# Designing a minibinder against Protein ninG

The target is Protein ninG, possibly a single domain of it. Its binding site draws on helices, strands and loops, and mixes hydrophobic side chains with polar and charged ones.

Target sequence: MIEAKAIQKYKTKTRGKLVEQAQKLVNSYVRQRDAINERGDFICISCGKYKPNHQCNAGHYFSRGGYPSVRFDLDNIHSQCIQCNLHQHGNLIPYRENLIKKIGEKRFEQLEQLSKMSIKHDRIMLIELIERMKQQLKKIEK

Starting minibinder, 64 residues: MSEKEYKQLPEIGEKVMKLTGNIGLVAEALKFILKNGVPPEKALEALKIVKDFEELMEKFRKLA

The predicted pose of the binder on its target:
Amino acid sequence: MIEAKAIQKYKTKTRGKLVEQAQKLVNSYVRQRDAINERGDFICISCGKYKPNHQCNAGHYFSRGGYPSVRFDLDNIHSQCIQCNLHQHGNLIPYRENLIKKIGEKRFEQLEQLSKMSIKHDRIMLIELIERMKQQLKKIEK
Amino acid sequence: MSEKEYKQLPEIGEKVMKLTGNIGLVAEALKFILKNGVPPEKALEALKIVKDFEELMEKFRKLA
Repeated sequence: MIEAKAIQKYKTKTRGKLVEQAQKLVNSYVRQRDAINERGDFICISCGKYKPNHQCNAGHYFSRGGYPSVRFDLDNIHSQCIQCNLHQHGNLIPYRENLIKKIGEKRFEQLEQLSKMSIKHDRIMLIELIERMKQQLKKIEK
Repeated sequence: MSEKEYKQLPEIGEKVMKLTGNIGLVAEALKFILKNGVPPEKALEALKIVKDFEELMEKFRKLA
């Protein structure tokens, strides 16, 4: 249950601002989760290569715009290099193969089913997500 | 870990990727090496042994 103090904290933010804040926190969590060292180096989910931190984007398998239901799903977002994300338009064929191996067939099938759902991100859901991601970020930084 | 050892991580990652075909295992292997101070060459040797064992078990299953 989200506390009333948390709801009040965000009273002046529009839903669009909450979506933006939630996405930034989720993306930051993903980049830290997938970092292999303190420099922030990572293995690109698509090409499978070791990459330096400055090449890191939080890449979605099911796009944010096309699949709102999984826009914030941590199984749908993994560290991906700039070449694959921007210049190869997500490089989704190897992304899919590596994603299935990383999270397993069962989790991938669940993600795929969730991606087909219709969902509306209301303010309470977004505030709960923002608060949860702030706490998870604090834990991973320790 | 020395700067020389840090420069080995891309090569180690590539070898683990070739050995396992599993990006999650690549990431976990590199994290384990860094966290526990395991020499990279010993980590690769251990992963190759596990891979060889799994291949042997697969051949054995096919005989049954």

All structures and binding changes described here are computational predictions rather than observations. Each step makes one edit to the current lead, the best binder so far, and is compared with it.

## The edge along target residues R33 to R39

Problem 1. On binder helix 2, K31 hydrogen-bonds to the backbone of target R33 and rests against target I36. What does K31A do?

Solution. The variant is a far poorer predicted binder, so the starting design stays. The model cannot place it reliably on the target, plausibly because alanine has neither lysine's reach nor its hydrogen-bonding tip.

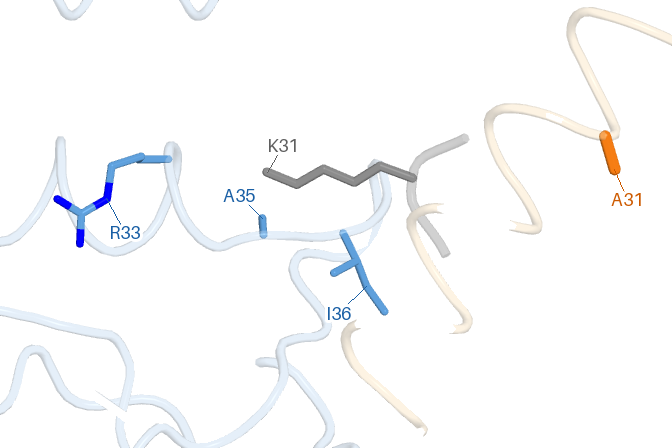
K31A, overlaid on the earlier pose near target R33, A35 and I36, with the old side chain gray, the new one orange and target residues blue. These views use one predicted model apiece and draw its polar contacts as dashes; only those that persist from model to model count as bonds in the text.

Problem 2. Y6, on binder helix 1, lies against target N37 and R39. How does Y6R fare?

Solution. Predicted binding is essentially unchanged, and Y6 stays. The arginine finds no lasting partner, and binder E3 loses its salt bridge to target R39. Two gains may compensate: binder N22 hydrogen-bonds to the backbone of target K101, and binder I23 meets target G48.

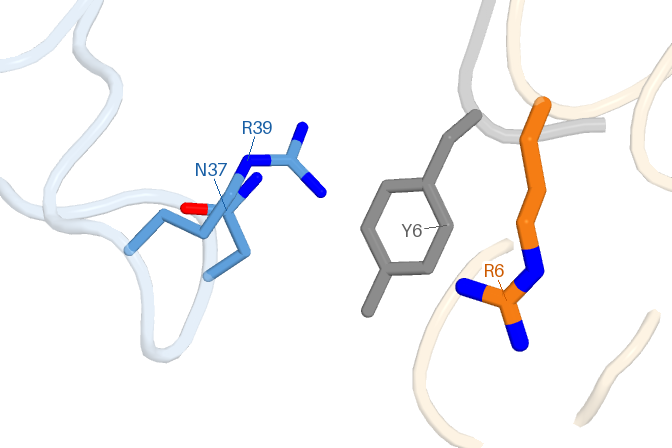
Y6R beside target N37 and R39.

Problem 3. L34, on binder helix 2, touches target I36 and N37. What follows from L34V?

Solution. The calculation strongly favors the edit, and it joins the current lead. Valine touches only target N37, while binder N22 gains a hydrogen bond to the backbone of target K101. A shorter side chain may let the helix settle more comfortably against this target loop.

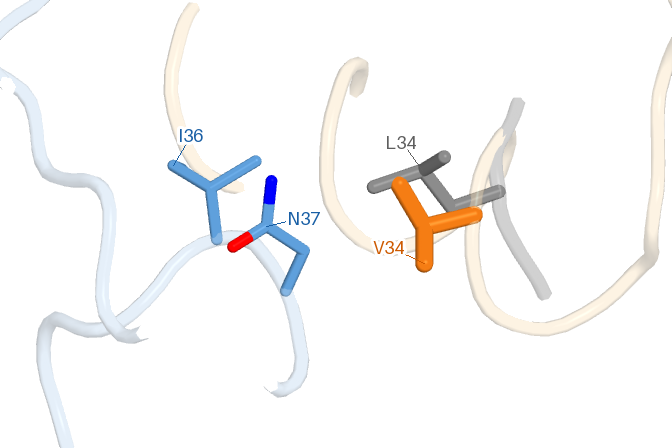
L34V beside target I36 and N37.

## Target Y50 and the binder helices around it

Problem 4. L9, on binder helix 1, leans on target Y50. What happens when L9F gives it an aromatic ring?

Solution. The edit is predicted to diminish binding sharply and is dropped. Phenylalanine still meets target Y50, and the backbone of binder G21 gains a hydrogen bond to target K101. These contacts do not explain the loss, though the rigid ring may fit awkwardly.

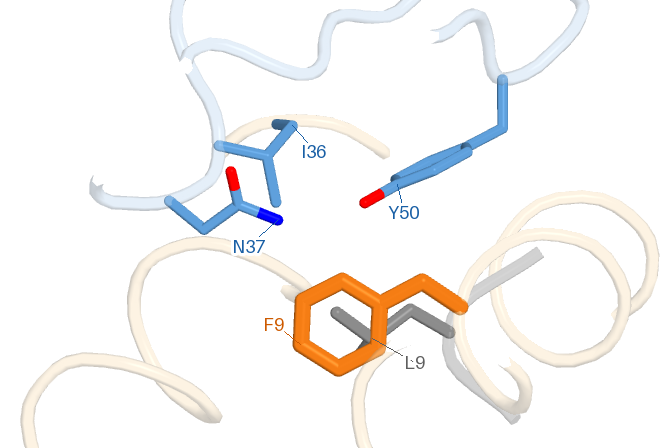
L9F with target I36, N37 and Y50.

Problem 5. L9V shortens the same leucine beside target Y50. How does it compare?

Solution. It is strongly disfavored by the calculation, and leucine remains. Valine also touches target Y50, which suggests that side-chain shape matters here beyond simply making a hydrophobic contact.

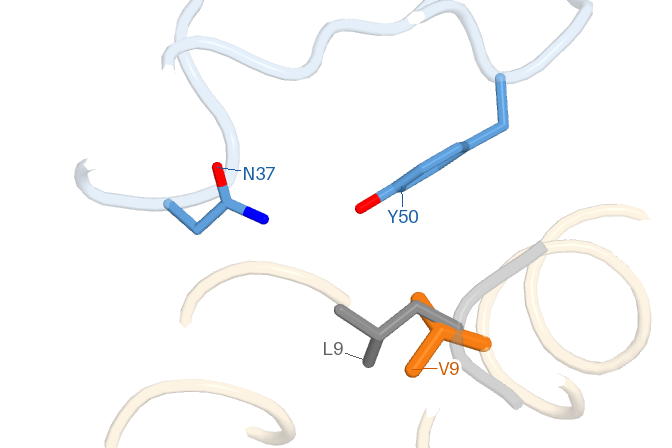
L9V with target N37 and Y50.

Problem 6. K31R keeps the positive charge where binder lysine meets target I36 and the backbone of target R33. What is the effect?

Solution. The result is a much poorer predicted binder, with no dependable bound arrangement, so K31 stays. Charge alone appears insufficient: arginine's broad, flat tip may not fit where lysine's compact amine does.

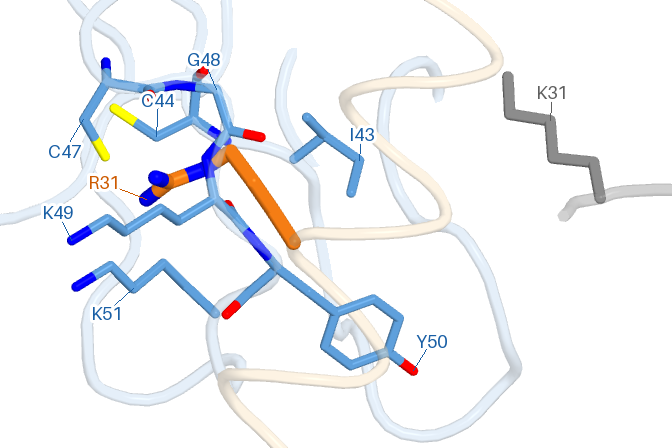
K31R, overlaid on the earlier pose, with target residues including I43, G48 and Y50.

Problem 7. K35, on binder helix 2, has no persistent contact with the target. Does K35M matter?

Solution. The calculation heavily disfavors it and settles on no clear placement, so lysine is kept. No lost contact accounts for this. Trading a charge for a hydrophobic group might disturb the binder itself.

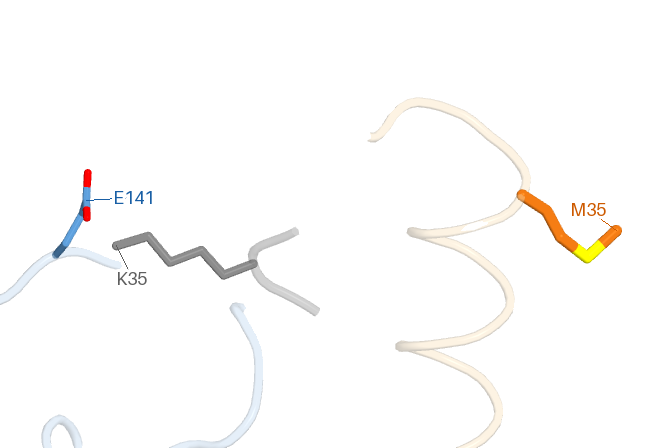
K35M, overlaid on the earlier pose, with target E141.

Problem 8. L9M puts a flexible, unbranched chain in place of the leucine against target Y50. How does the current lead respond?

Solution. Predicted binding is greatly diminished, and the edit is set aside. The binder's position on the target becomes uncertain, so this particular lead may depend on leucine's shape to stay seated.

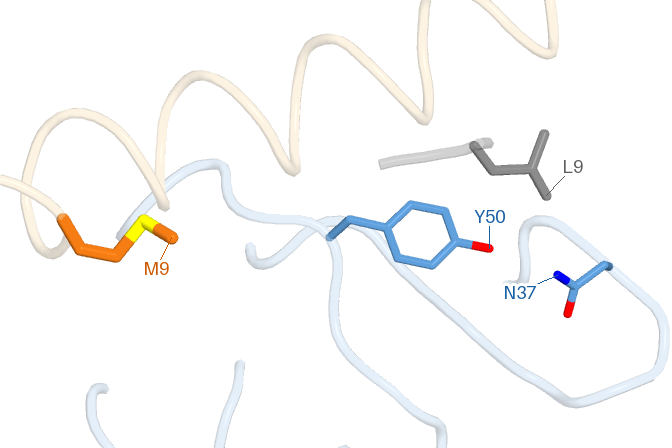
L9M, overlaid on the earlier pose, near target N37 and Y50.

Problem 9. M17, on binder helix 1, only grazes target N98. What comes of M17A?

Solution. This variant is a far poorer predicted binder, and M17 is retained. Alanine just brushes target G48. Such faint contacts explain little, but methionine may support the packing of the binder's own helices.

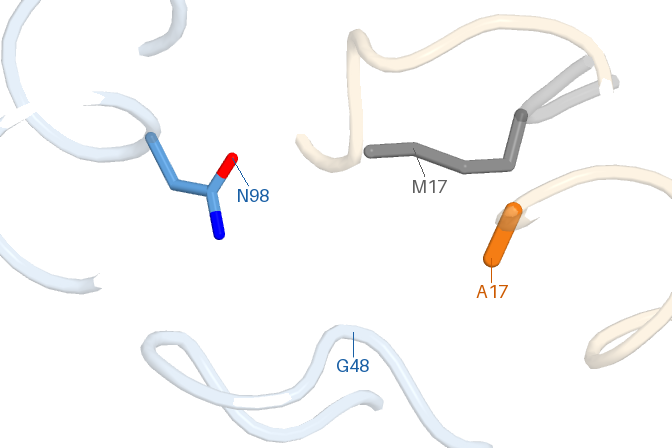
M17A with target G48 and N98.

## Around target I36, and farther out

Problem 10. A27, on binder helix 2, makes only glancing contact with target I36. What does the longer, acidic side chain of A27E bring?

Solution. The edit is predicted to boost binding and is carried forward. Glutamate lies against target I36 and I43 and forms a salt bridge with target K102, although it also approaches the negative charge of target D34. The added packing and a polar link to the lysine probably outweigh that repulsion.

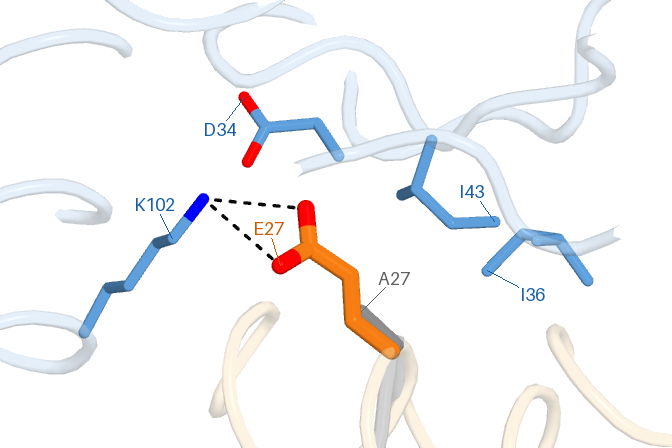
A27E among target D34, I36, I43 and K102.

Problem 11. K59, on binder helix 4, has no regular partner on the target. What does reversing its charge with K59E do?

Solution. The variant is a better predicted binder and becomes the current lead. Glutamate has no target partner either, so contacts offer no explanation. Long-range electrostatics may contribute, since the target is rich in lysine and arginine.

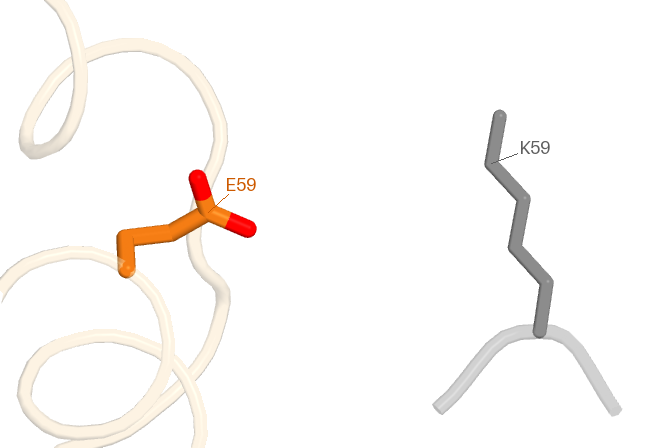
K59E, with the old binder overlaid on the new pose and no target residue near enough to draw.

Problem 12. The current lead now carries A27E/L34V/K59E, and its L9 still rests on target Y50. What does L9M do in this setting?

Solution. The calculation is about neutral, and L9 stays. This time methionine holds the contact with target Y50. Together, the two edits adopted since step 8 may make the interface more forgiving, a reminder that an edit's effect depends on the surrounding sequence.

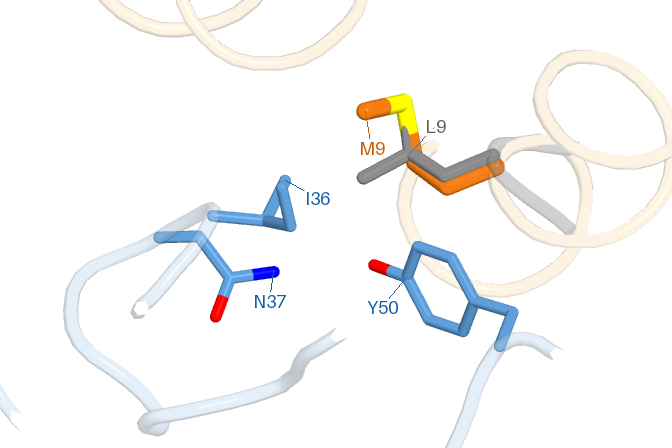
L9M with target I36, N37 and Y50.

## The patch from target I43 to K101

Problem 13. I23, on binder helix 2, nestles among target I43, I45, G48 and N98. How does I23Y fare?

Solution. It is disfavored by the calculation and is not kept. Tyrosine retains those neighbors, adds target C44 and K102, and hydrogen-bonds to the backbone of target I43. Among other shifts, the hydrogen bond from binder N22 to target K101 gives way to one from binder G21, and binder E27 leaves target I36. The bulky ring may displace its surroundings at a cost the extra contacts cannot repay.

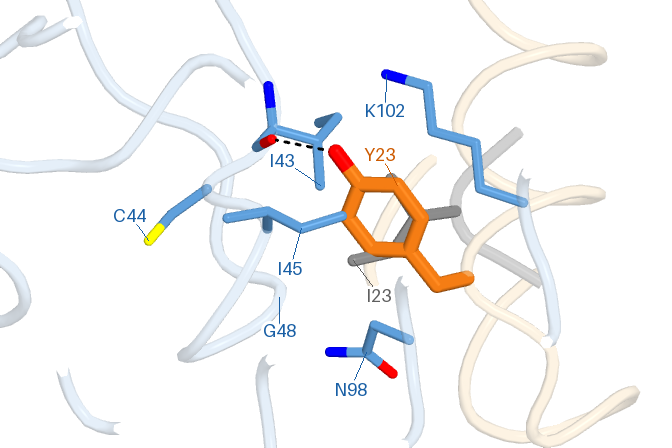
I23Y among target I43, C44, I45, G48, N98 and K102.

Problem 14. G21, in the binder loop before helix 2, lightly brushes target K101. What happens when G21E places an acid near that lysine?

Solution. The edit is predicted to diminish binding severely, so glycine remains. No convincing complex emerges. The loop may need backbone angles that glycine adopts more easily than other residues.

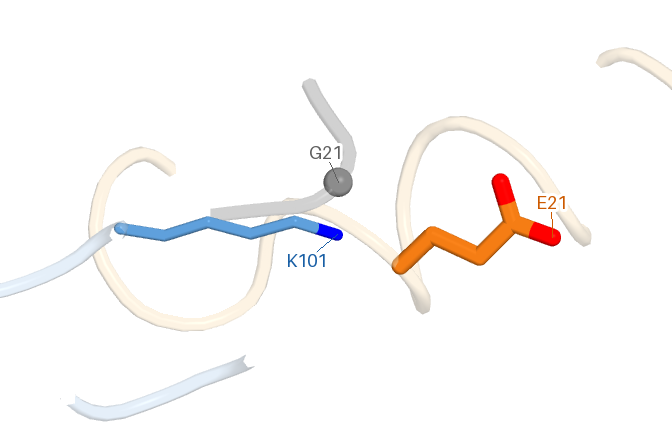
G21E near target K101.

Problem 15. G21S gives the same glycine beside target K101 a small, uncharged side chain. What is the outcome?

Solution. It too yields a much poorer predicted binder and is discarded. Placement is again uncertain. The shared result for serine and glutamate points to loop geometry or limited room more than to charge.

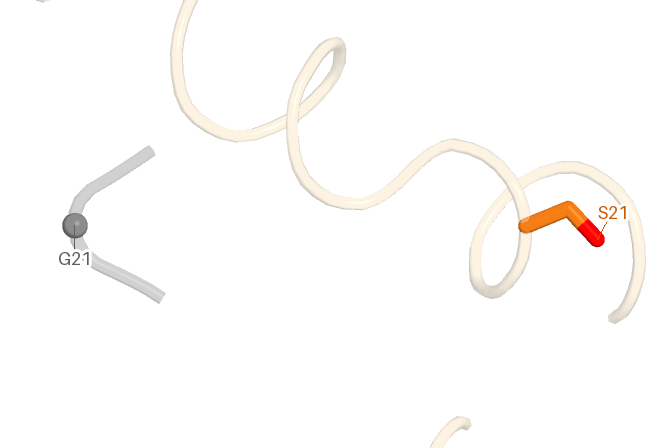
G21S, overlaid on the earlier pose, with no target residue near enough to draw.

## The middle of binder helix 2

Problem 16. Binder E27 touches target I36, pairs with target K102 and sits near the like charge of target D34. What does neutralizing it with E27Q do?

Solution. The variant is a comparable predicted binder, and E27 stays. Glutamine still touches target I36, hydrogen-bonds to target K102 and avoids the repulsion. Losing the salt bridge and relieving that repulsion may roughly cancel.

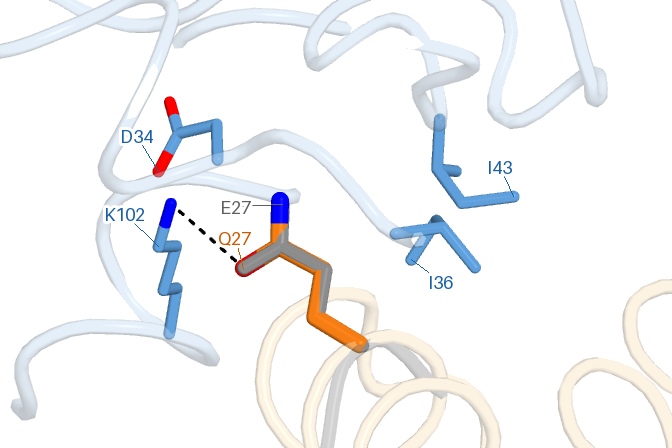
E27Q among target D34, I36, I43 and K102.

Problem 17. Binder L30 sits against target I36, I43 and Y50. What results from L30Y?

Solution. The calculation strongly disfavors it, and leucine is kept. Tyrosine touches the same residues, but binder K31 loses its packing against target I36. The larger, hydroxyl-tipped ring probably crowds this hydrophobic spot.

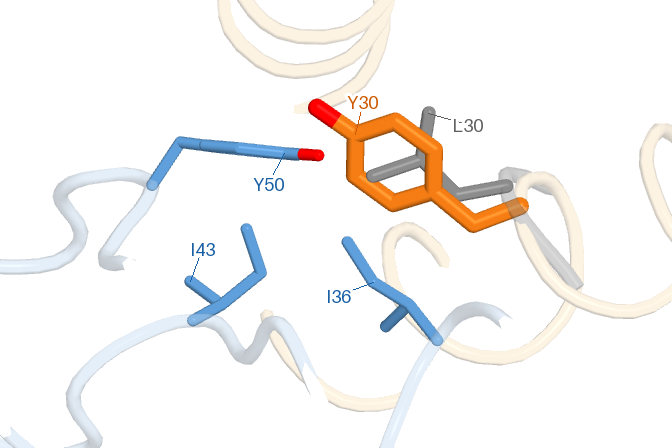
L30Y against target I36, I43 and Y50.

## The whole interface

The best design overall carries A27E/L34V/K59E. It is a far better predicted binder than the start, and its interface is modelled with confidence.

Final sequence: MSEKEYKQLPEIGEKVMKLTGNIGLVEEALKFIVKNGVPPEKALEALKIVKDFEELMEEFRKLA

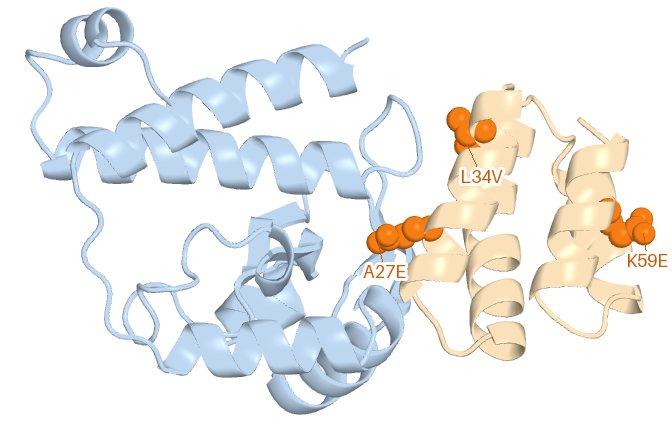
The final complex, with the target pale blue, the binder pale orange and the A27E/L34V/K59E side chains as orange spheres.

The predictions favor an interface built mainly on binder helix 2, with aliphatic I23, V26 and L30 covering the patch formed by target I36, I43, I45 and Y50. Along that helix, they prefer glutamate or glutamine at 27 to reach target K102, lysine at 31 for the backbone of target R33, and a compact valine at 34 beside target N37.

On binder helix 1, L9 and P10 meet target Y50, with leucine the most dependable choice at 9, while position 6 accepts tyrosine or arginine. Binder M17, G21, K35 and E59 are also favored despite little or no target contact. The predictions argue against aromatic rings at binder positions 9, 23 and 30, shortening L9 or M17, replacing K31, and adding a side chain at 21.